The target is the gamma-butyrobetaine hydroxylase-like N-terminal domain-containing protein from Halomonas.

Target sequence: MTAIANSREHLRHTIAPPDGVHLNRRTREVEIRWPDGRTDRLACLTLRAACACSSCLHAKRSGRLALYDADITVVNAKPFGVSGLQLFFSDGHSRGVFPWAYLRELGGAE

Starting nanobody sequence: DVQLQASGGGSVQAGGSLRLSCVASQNLSSNAPMGWYRQVPGSQRERVALIQGFIHEHAGSVEGRFTISRDNAKNSIYLQMNNLKPEDSAVYYCRAEDGGDYWGQGTQVTVSS

Predicted structure:
């Protein structure tokens, strides 16, 4: 957690679930509307490259060059409890669970 | 034993707009998948849009032109259809999955050039 995310007001509820998630297959983006009115548009390629599941982390730590299809899309998404979103990619990768705070950080970095 | 009533179809010129409505006869789970499908005679029904909870998507051919939405207080989903094209002409059906698989009777959309 960042120092900002550790503020007293955010310690018990890091990031509330979004008001909406739009899987935009035409633009290959996942659009997230947050409760504070901010909308983030995350490229599916960015999301695939940012996957932090154990397999993806292991591949990165081993120095393996990760090559993803330029036209990769998110073909499905499911809430993972109240904490995040499981993303299903067009390359068959579905192990990636993205916490809401992580998704919001990815949207802020762009 | 849920009944779905679809409405809002009609005839419109290309470039026009229509808004479809689908009302369920009973309260559905807020996370029940609901969607819009369309069928041209002689073809299979194709999914046009899907909404489940706060997650939604549209078929690529209608993305940017059609928008699915849901009003849980009214047990309803909607399909806002903008920039309509003749190829959008079809019978539009709503569907809900809540302990069973339920379909509305359909509403005809006809887009003339």

All structures and binding effects described here are inferred by computation, and none has been measured.

Round 1 pairs F54H with E57Y in the nanobody's CDR2 (numbered sequentially along the chain), and is computed to be strongly unfavorable. In the parent sequence, Phe54 rests against the target's Pro18, Val21, Pro79 and Trp100 and forms a backbone hydrogen bond with Val21, while Glu57 only grazes the target. The variant has no reliable binding pose. A polar histidine may suit that greasy patch poorly, but the tyrosine could also be responsible.

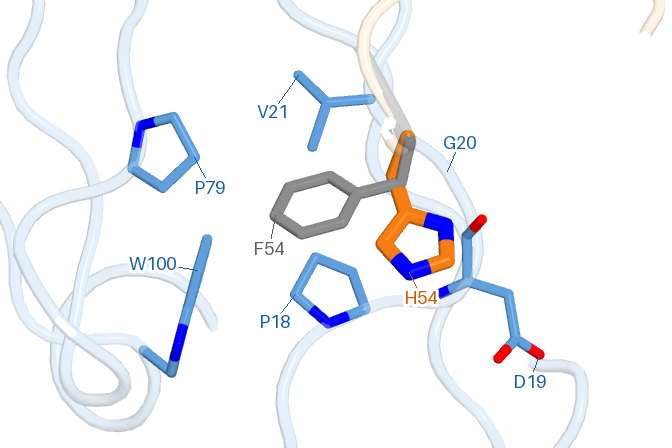
F54H overlaid on the parent pose near target Pro18, Val21, Pro79 and Trp100, with the old side chain gray, the new one orange and target residues blue. In every panel, a dashed line is a polar contact in that particular model; only those that persist from model to model count as bonds in the text.

Round 2 tries H56Q with E57D, and the computed effect is about neutral. Gln56 keeps the backbone hydrogen bonds to target Val21 and Leu23, but loses the histidine's additional bond to Val21 and its packing against His22. Asp57 gains contact with target Leu23 and a salt bridge to Arg25. Gains and losses may cancel, and the parent sequence stays.

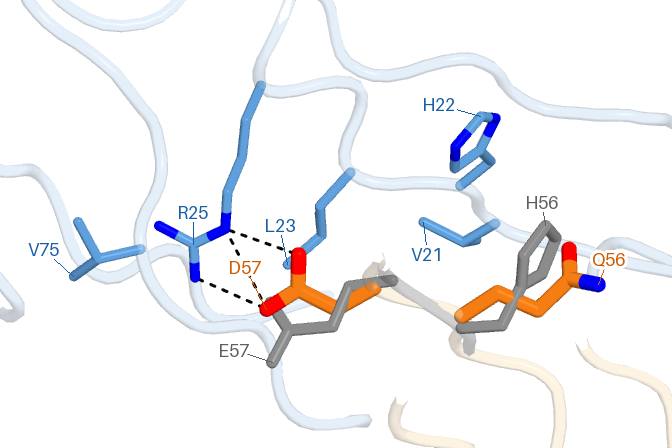
H56Q and E57D beside target Val21, His22, Leu23 and Arg25.

In round 3, I55H alone is computed to be highly unfavorable. The binder's Ile55 normally nestles among target Val21, Leu23, Ala77, Lys78 and Pro79, and with histidine the complex cannot be placed with confidence. A flat, polar ring is probably a poor substitute on this mostly aliphatic surface.

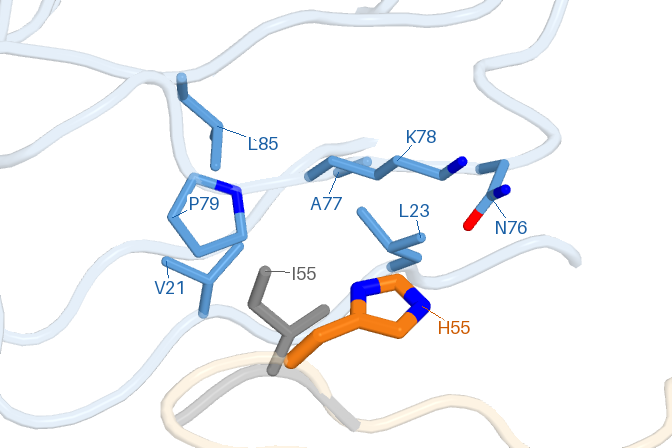
I55H overlaid on the parent pose near target Val21, Leu23, Ala77 and Pro79.

F54Y and I55K come together in round 4, with a large unfavorable computed effect. No dependable pose remains. The pair brings a hydroxyl and a positive charge to two largely nonpolar contact sites, the charge near target Lys78, and either could be costly.

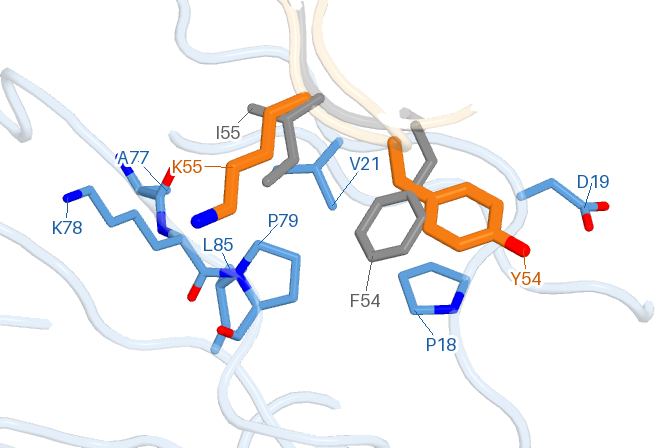
F54Y and I55K overlaid on the parent pose near target Pro18, Val21, Lys78 and Pro79.

Round 5 tests I55L, which is computed to be very unfavorable. Leucine matches isoleucine in size and hydrophobicity, yet Ile55's packing gives way to an uncertain pose. Shape therefore seems to matter: isoleucine branches at the beta carbon, which favors an extended backbone and puts its bulk closer to the main chain.

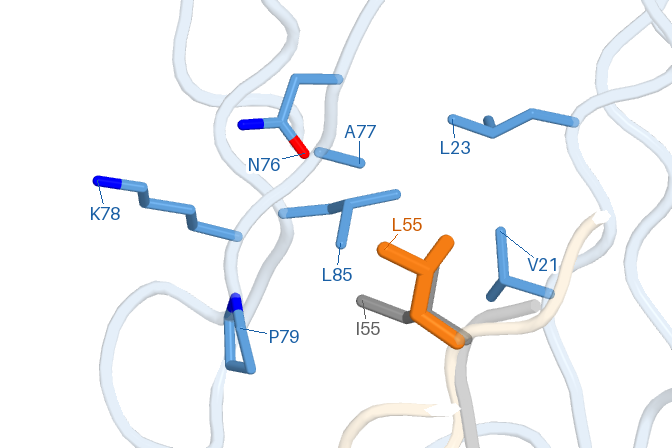
I55L among target Val21, Leu23, Ala77 and Pro79.

For F54A, in round 6, the computed effect is plainly unfavorable. Alanine leaves just a methyl group where the ring met the target's two prolines, Val21 and Trp100, and the pose becomes unreliable. The lost nonpolar surface is the likely cause.

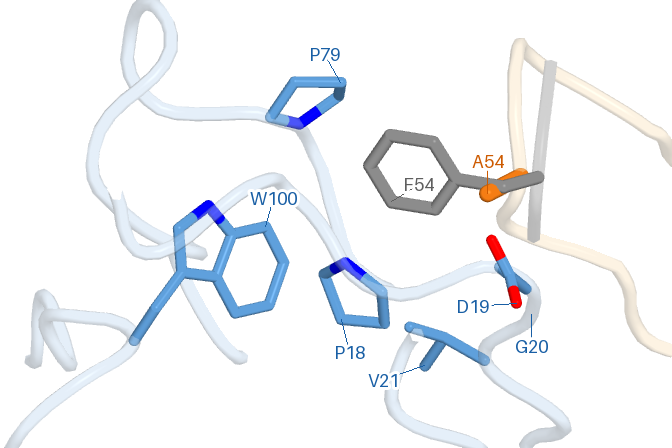
F54A facing target Pro18, Val21, Pro79 and Trp100.

Round 7 combines F54T and I55V and is computed to be strongly unfavorable. Both of the binder's hydrophobic anchors shrink, one also turns more polar, and no convincing complex is found. The cost cannot be divided between them.

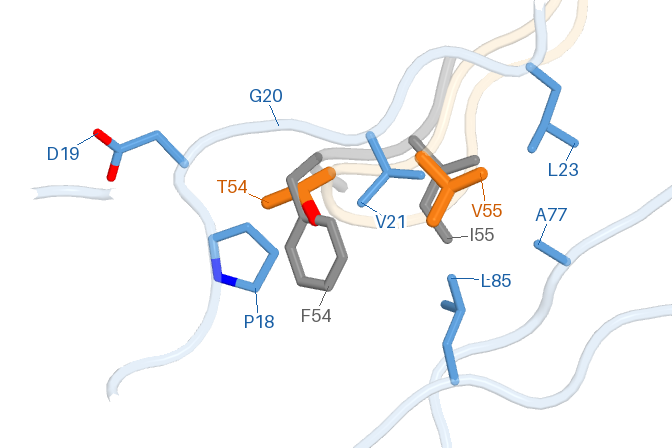
F54T and I55V near target Pro18, Val21, Leu23 and Ala77.

With I55Q, round 8 gives a computed result that is markedly unfavorable. A flexible side chain ending in an amide replaces the compact one that sat against target Val21 and Leu23, and the binding mode is left undefined. The amide probably finds little there to repay the loss of its water.

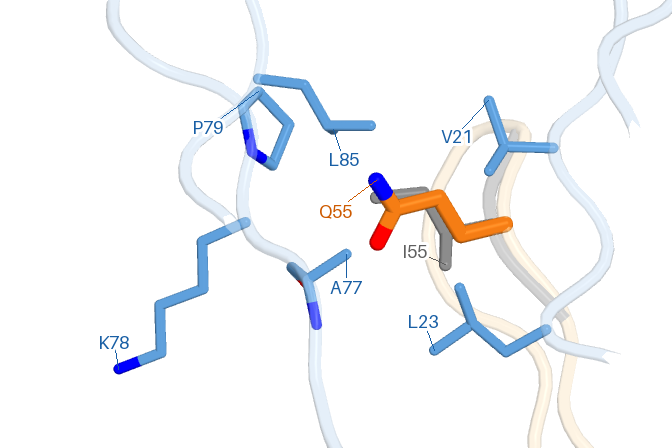
I55Q overlaid on the parent pose near target Val21, Leu23 and Ala77.

Round 9 brings I55E and E57I, a combination computed to be highly unfavorable. It puts a charge at the closely packed position 55 and removes one from position 57, near target Arg25. The variant lacks a trustworthy pose, so the contacts cannot show which matters more.

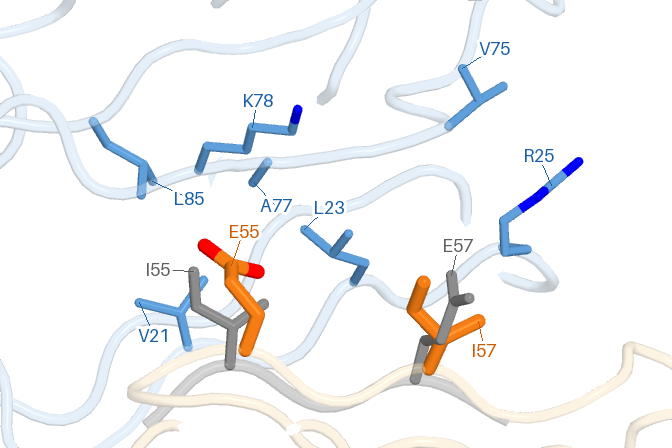
I55E and E57I overlaid on the parent pose near target Val21, Leu23, Arg25 and Ala77.

F54L plus I55S, in round 10, is computed to be unfavorable by a wide margin. Leucine keeps position 54 hydrophobic, but serine offers little to replace Ile55's packing. With the pose unresolved and both residues changed, this says little about leucine alone.

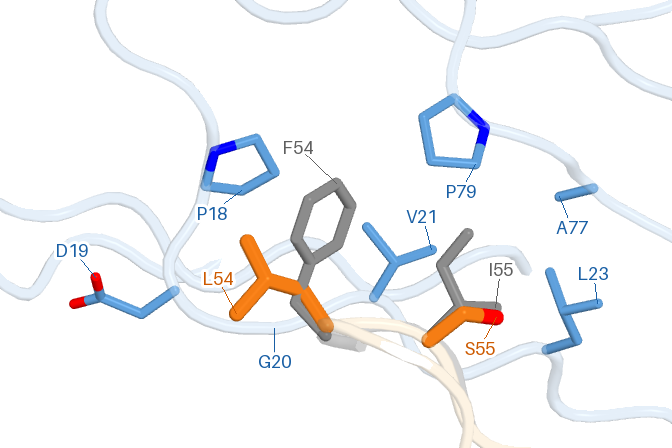
F54L and I55S overlaid on the parent pose near target Pro18, Val21, Leu23 and Pro79.

Round 11 introduces F54K, and its computed effect is strongly unfavorable. The binder no longer docks convincingly. Lysine's flexible, charged chain presumably cannot cover the nonpolar patch as the ring does, even with the target's acidic Asp19 nearby.

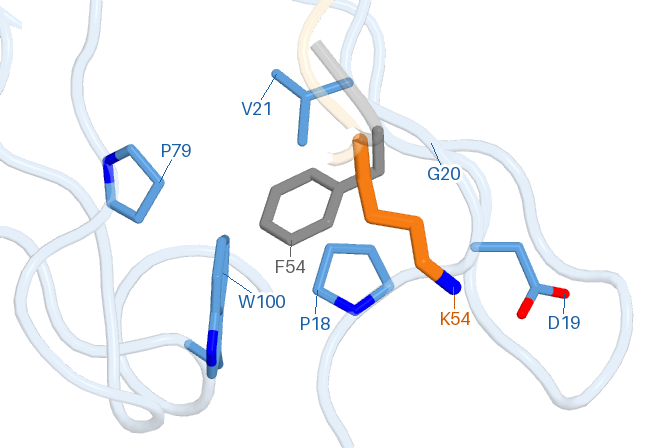
F54K beside target Asp19, Val21, Pro79 and Trp100.

The mutation in round 12 is I55M, computed to be very unfavorable. Methionine is hydrophobic but unbranched, and it yields no firm pose in place of Ile55's fit between target Val21, Leu23 and Ala77. As with leucine, hydrophobicity alone appears insufficient.

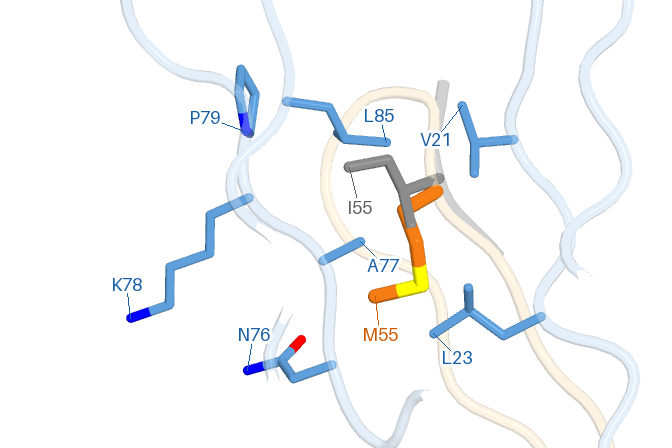
I55M among target Val21, Leu23, Ala77 and Leu85.

Round 13 takes I55E by itself, and it is computed to be strongly unfavorable. Again the pose is uncertain, probably because a carboxylate is expensive to bury where isoleucine packed. This mutation would be enough to account for round 9.

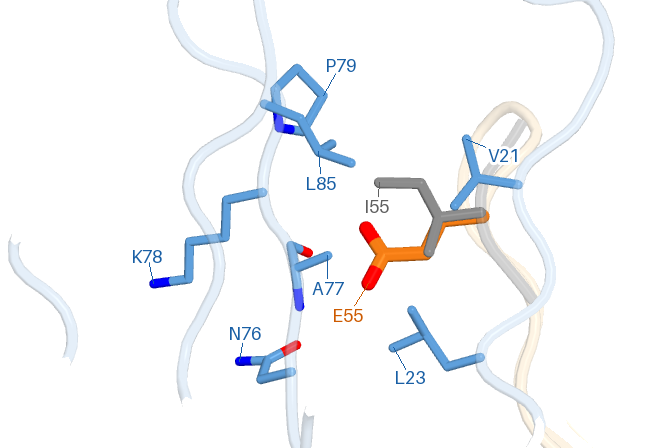
I55E overlaid on the parent pose near target Val21, Leu23, Ala77 and Lys78.

In round 14, H56T is computed to be strongly favorable. Thr56 retains the backbone hydrogen bonds to target Val21 and Leu23. It gives up the histidine's extra bond to Val21 and its packing on His22, and instead makes two hydrogen bonds with His22, one involving backbone. Nearby, the binder's Phe54 trades target Pro18 for Gly20, and framework Glu63 gains packing against His22.

The backbone bonds resemble the pairing of two beta strands. Threonine favors that conformation and carries a short hydroxyl arm, which may explain a gain that glutamine, paired with E57D, did not give. H56T joins the parent sequence.

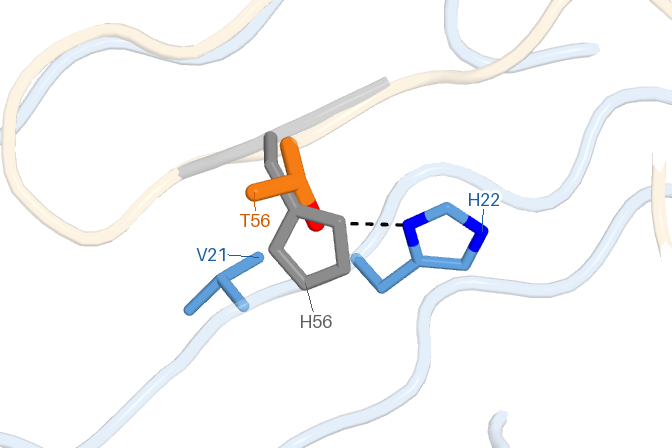
H56T beside target Val21 and His22.

Round 15 adds F54S to this new parent, and the computed effect is highly unfavorable. Ser54 still makes the backbone hydrogen bond with target Val21, but all of the ring's packing against Gly20, Val21, Pro79 and Trp100 disappears. That suggests backbone pairing needs support from a nonpolar side chain here.

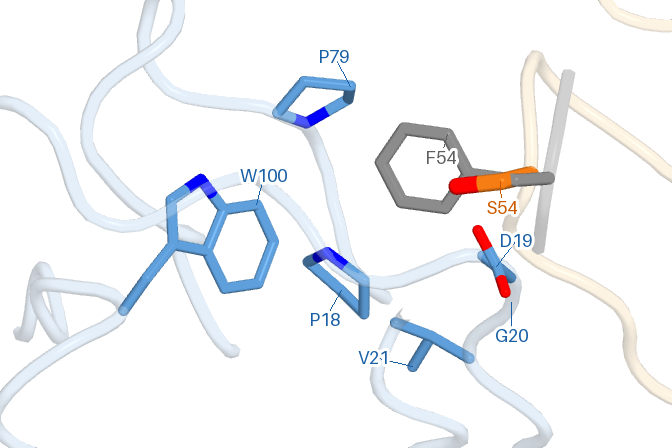
F54S facing target Gly20, Val21, Pro79 and Trp100.

F54I and H58N, tried together in round 16, are computed to be clearly favorable. Ile54 keeps the backbone bond and packing with target Val21 and picks up Asp19, while losing Gly20, Pro79 and Trp100. Asn58 lies against target His22, as the histidine did. These contacts do not readily explain the gain. Isoleucine's preference for strands might help, but neither mutation is tested alone. Both are carried forward.

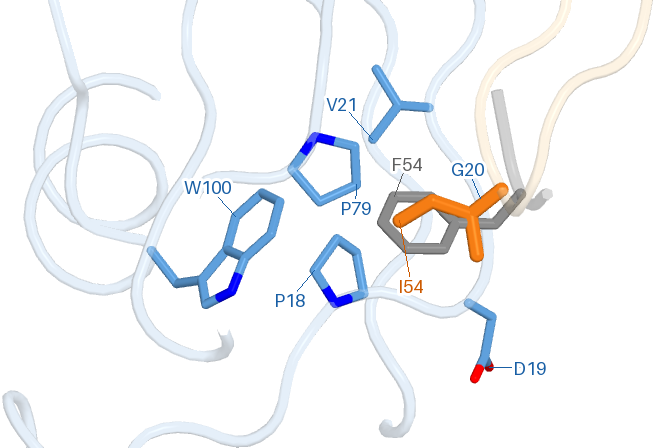
F54I near target Asp19, Val21, Pro79 and Trp100.

Round 17 pairs I55V with the CDR3 mutation D98Y and is computed to make little difference. Val55 still touches target Leu23 and Ala77 but no longer Val21, and position 98 has no persistent target contact before or after. Valine shares isoleucine's beta branch, which may be why it is tolerated in this background. Neither mutation is kept.

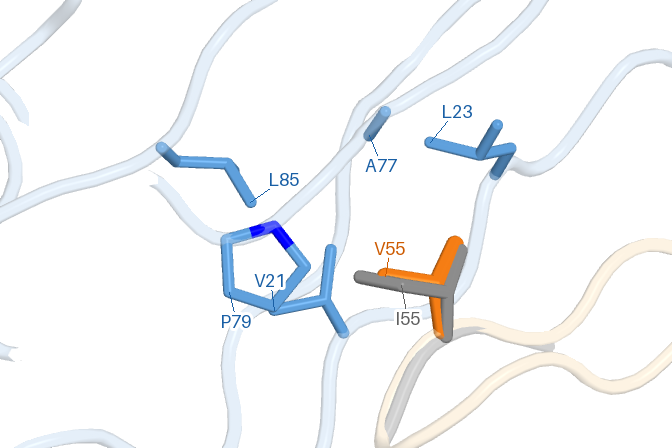
I55V near target Val21, Leu23 and Ala77.

The best design overall carries F54I, H56T and H58N. It has a confidently modelled interface and is computed to be far more favorable than the starting nanobody.

Final sequence: DVQLQASGGGSVQAGGSLRLSCVASQNLSSNAPMGWYRQVPGSQRERVALIQGIITENAGSVEGRFTISRDNAKNSIYLQMNNLKPEDSAVYYCRAEDGGDYWGQGTQVTVSS

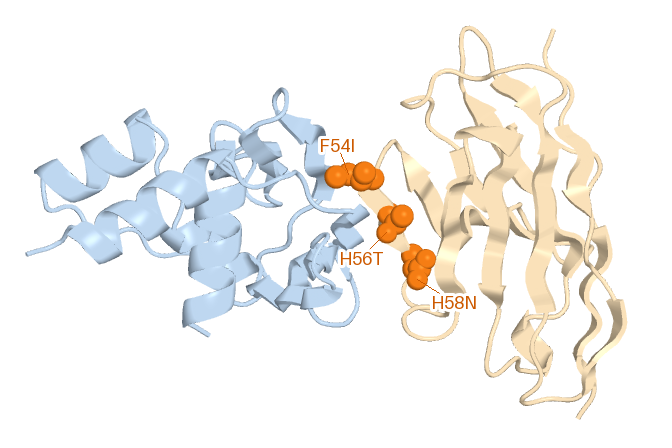
The final complex, with the target pale blue, the binder pale orange and side chains that differ from the start as orange spheres.

For this target, the predictions favor a CDR2 that pairs its backbone with the strand running from Val21 to Leu23, through binder positions 54 and 56. They favor a substantial hydrophobic side chain at 54, either phenylalanine or isoleucine (the latter tested only alongside Asn58). Position 55 appears to need a nonpolar, beta-branched residue against target Leu23 and Ala77, with isoleucine the best supported. At 56 they favor threonine, which hydrogen bonds to target His22.

Around that core, an acidic residue at binder position 57 can form a salt bridge with target Arg25, though the binder's Arg47 also lies close and may repel that arginine. The binder's Asn58 rests on target His22, and its Glu63 reaches His22, Asn24 and Arg26. The predictions argue against tiny, polar or charged side chains at 54, and against polar or charged ones at 55, where even leucine and methionine fare poorly.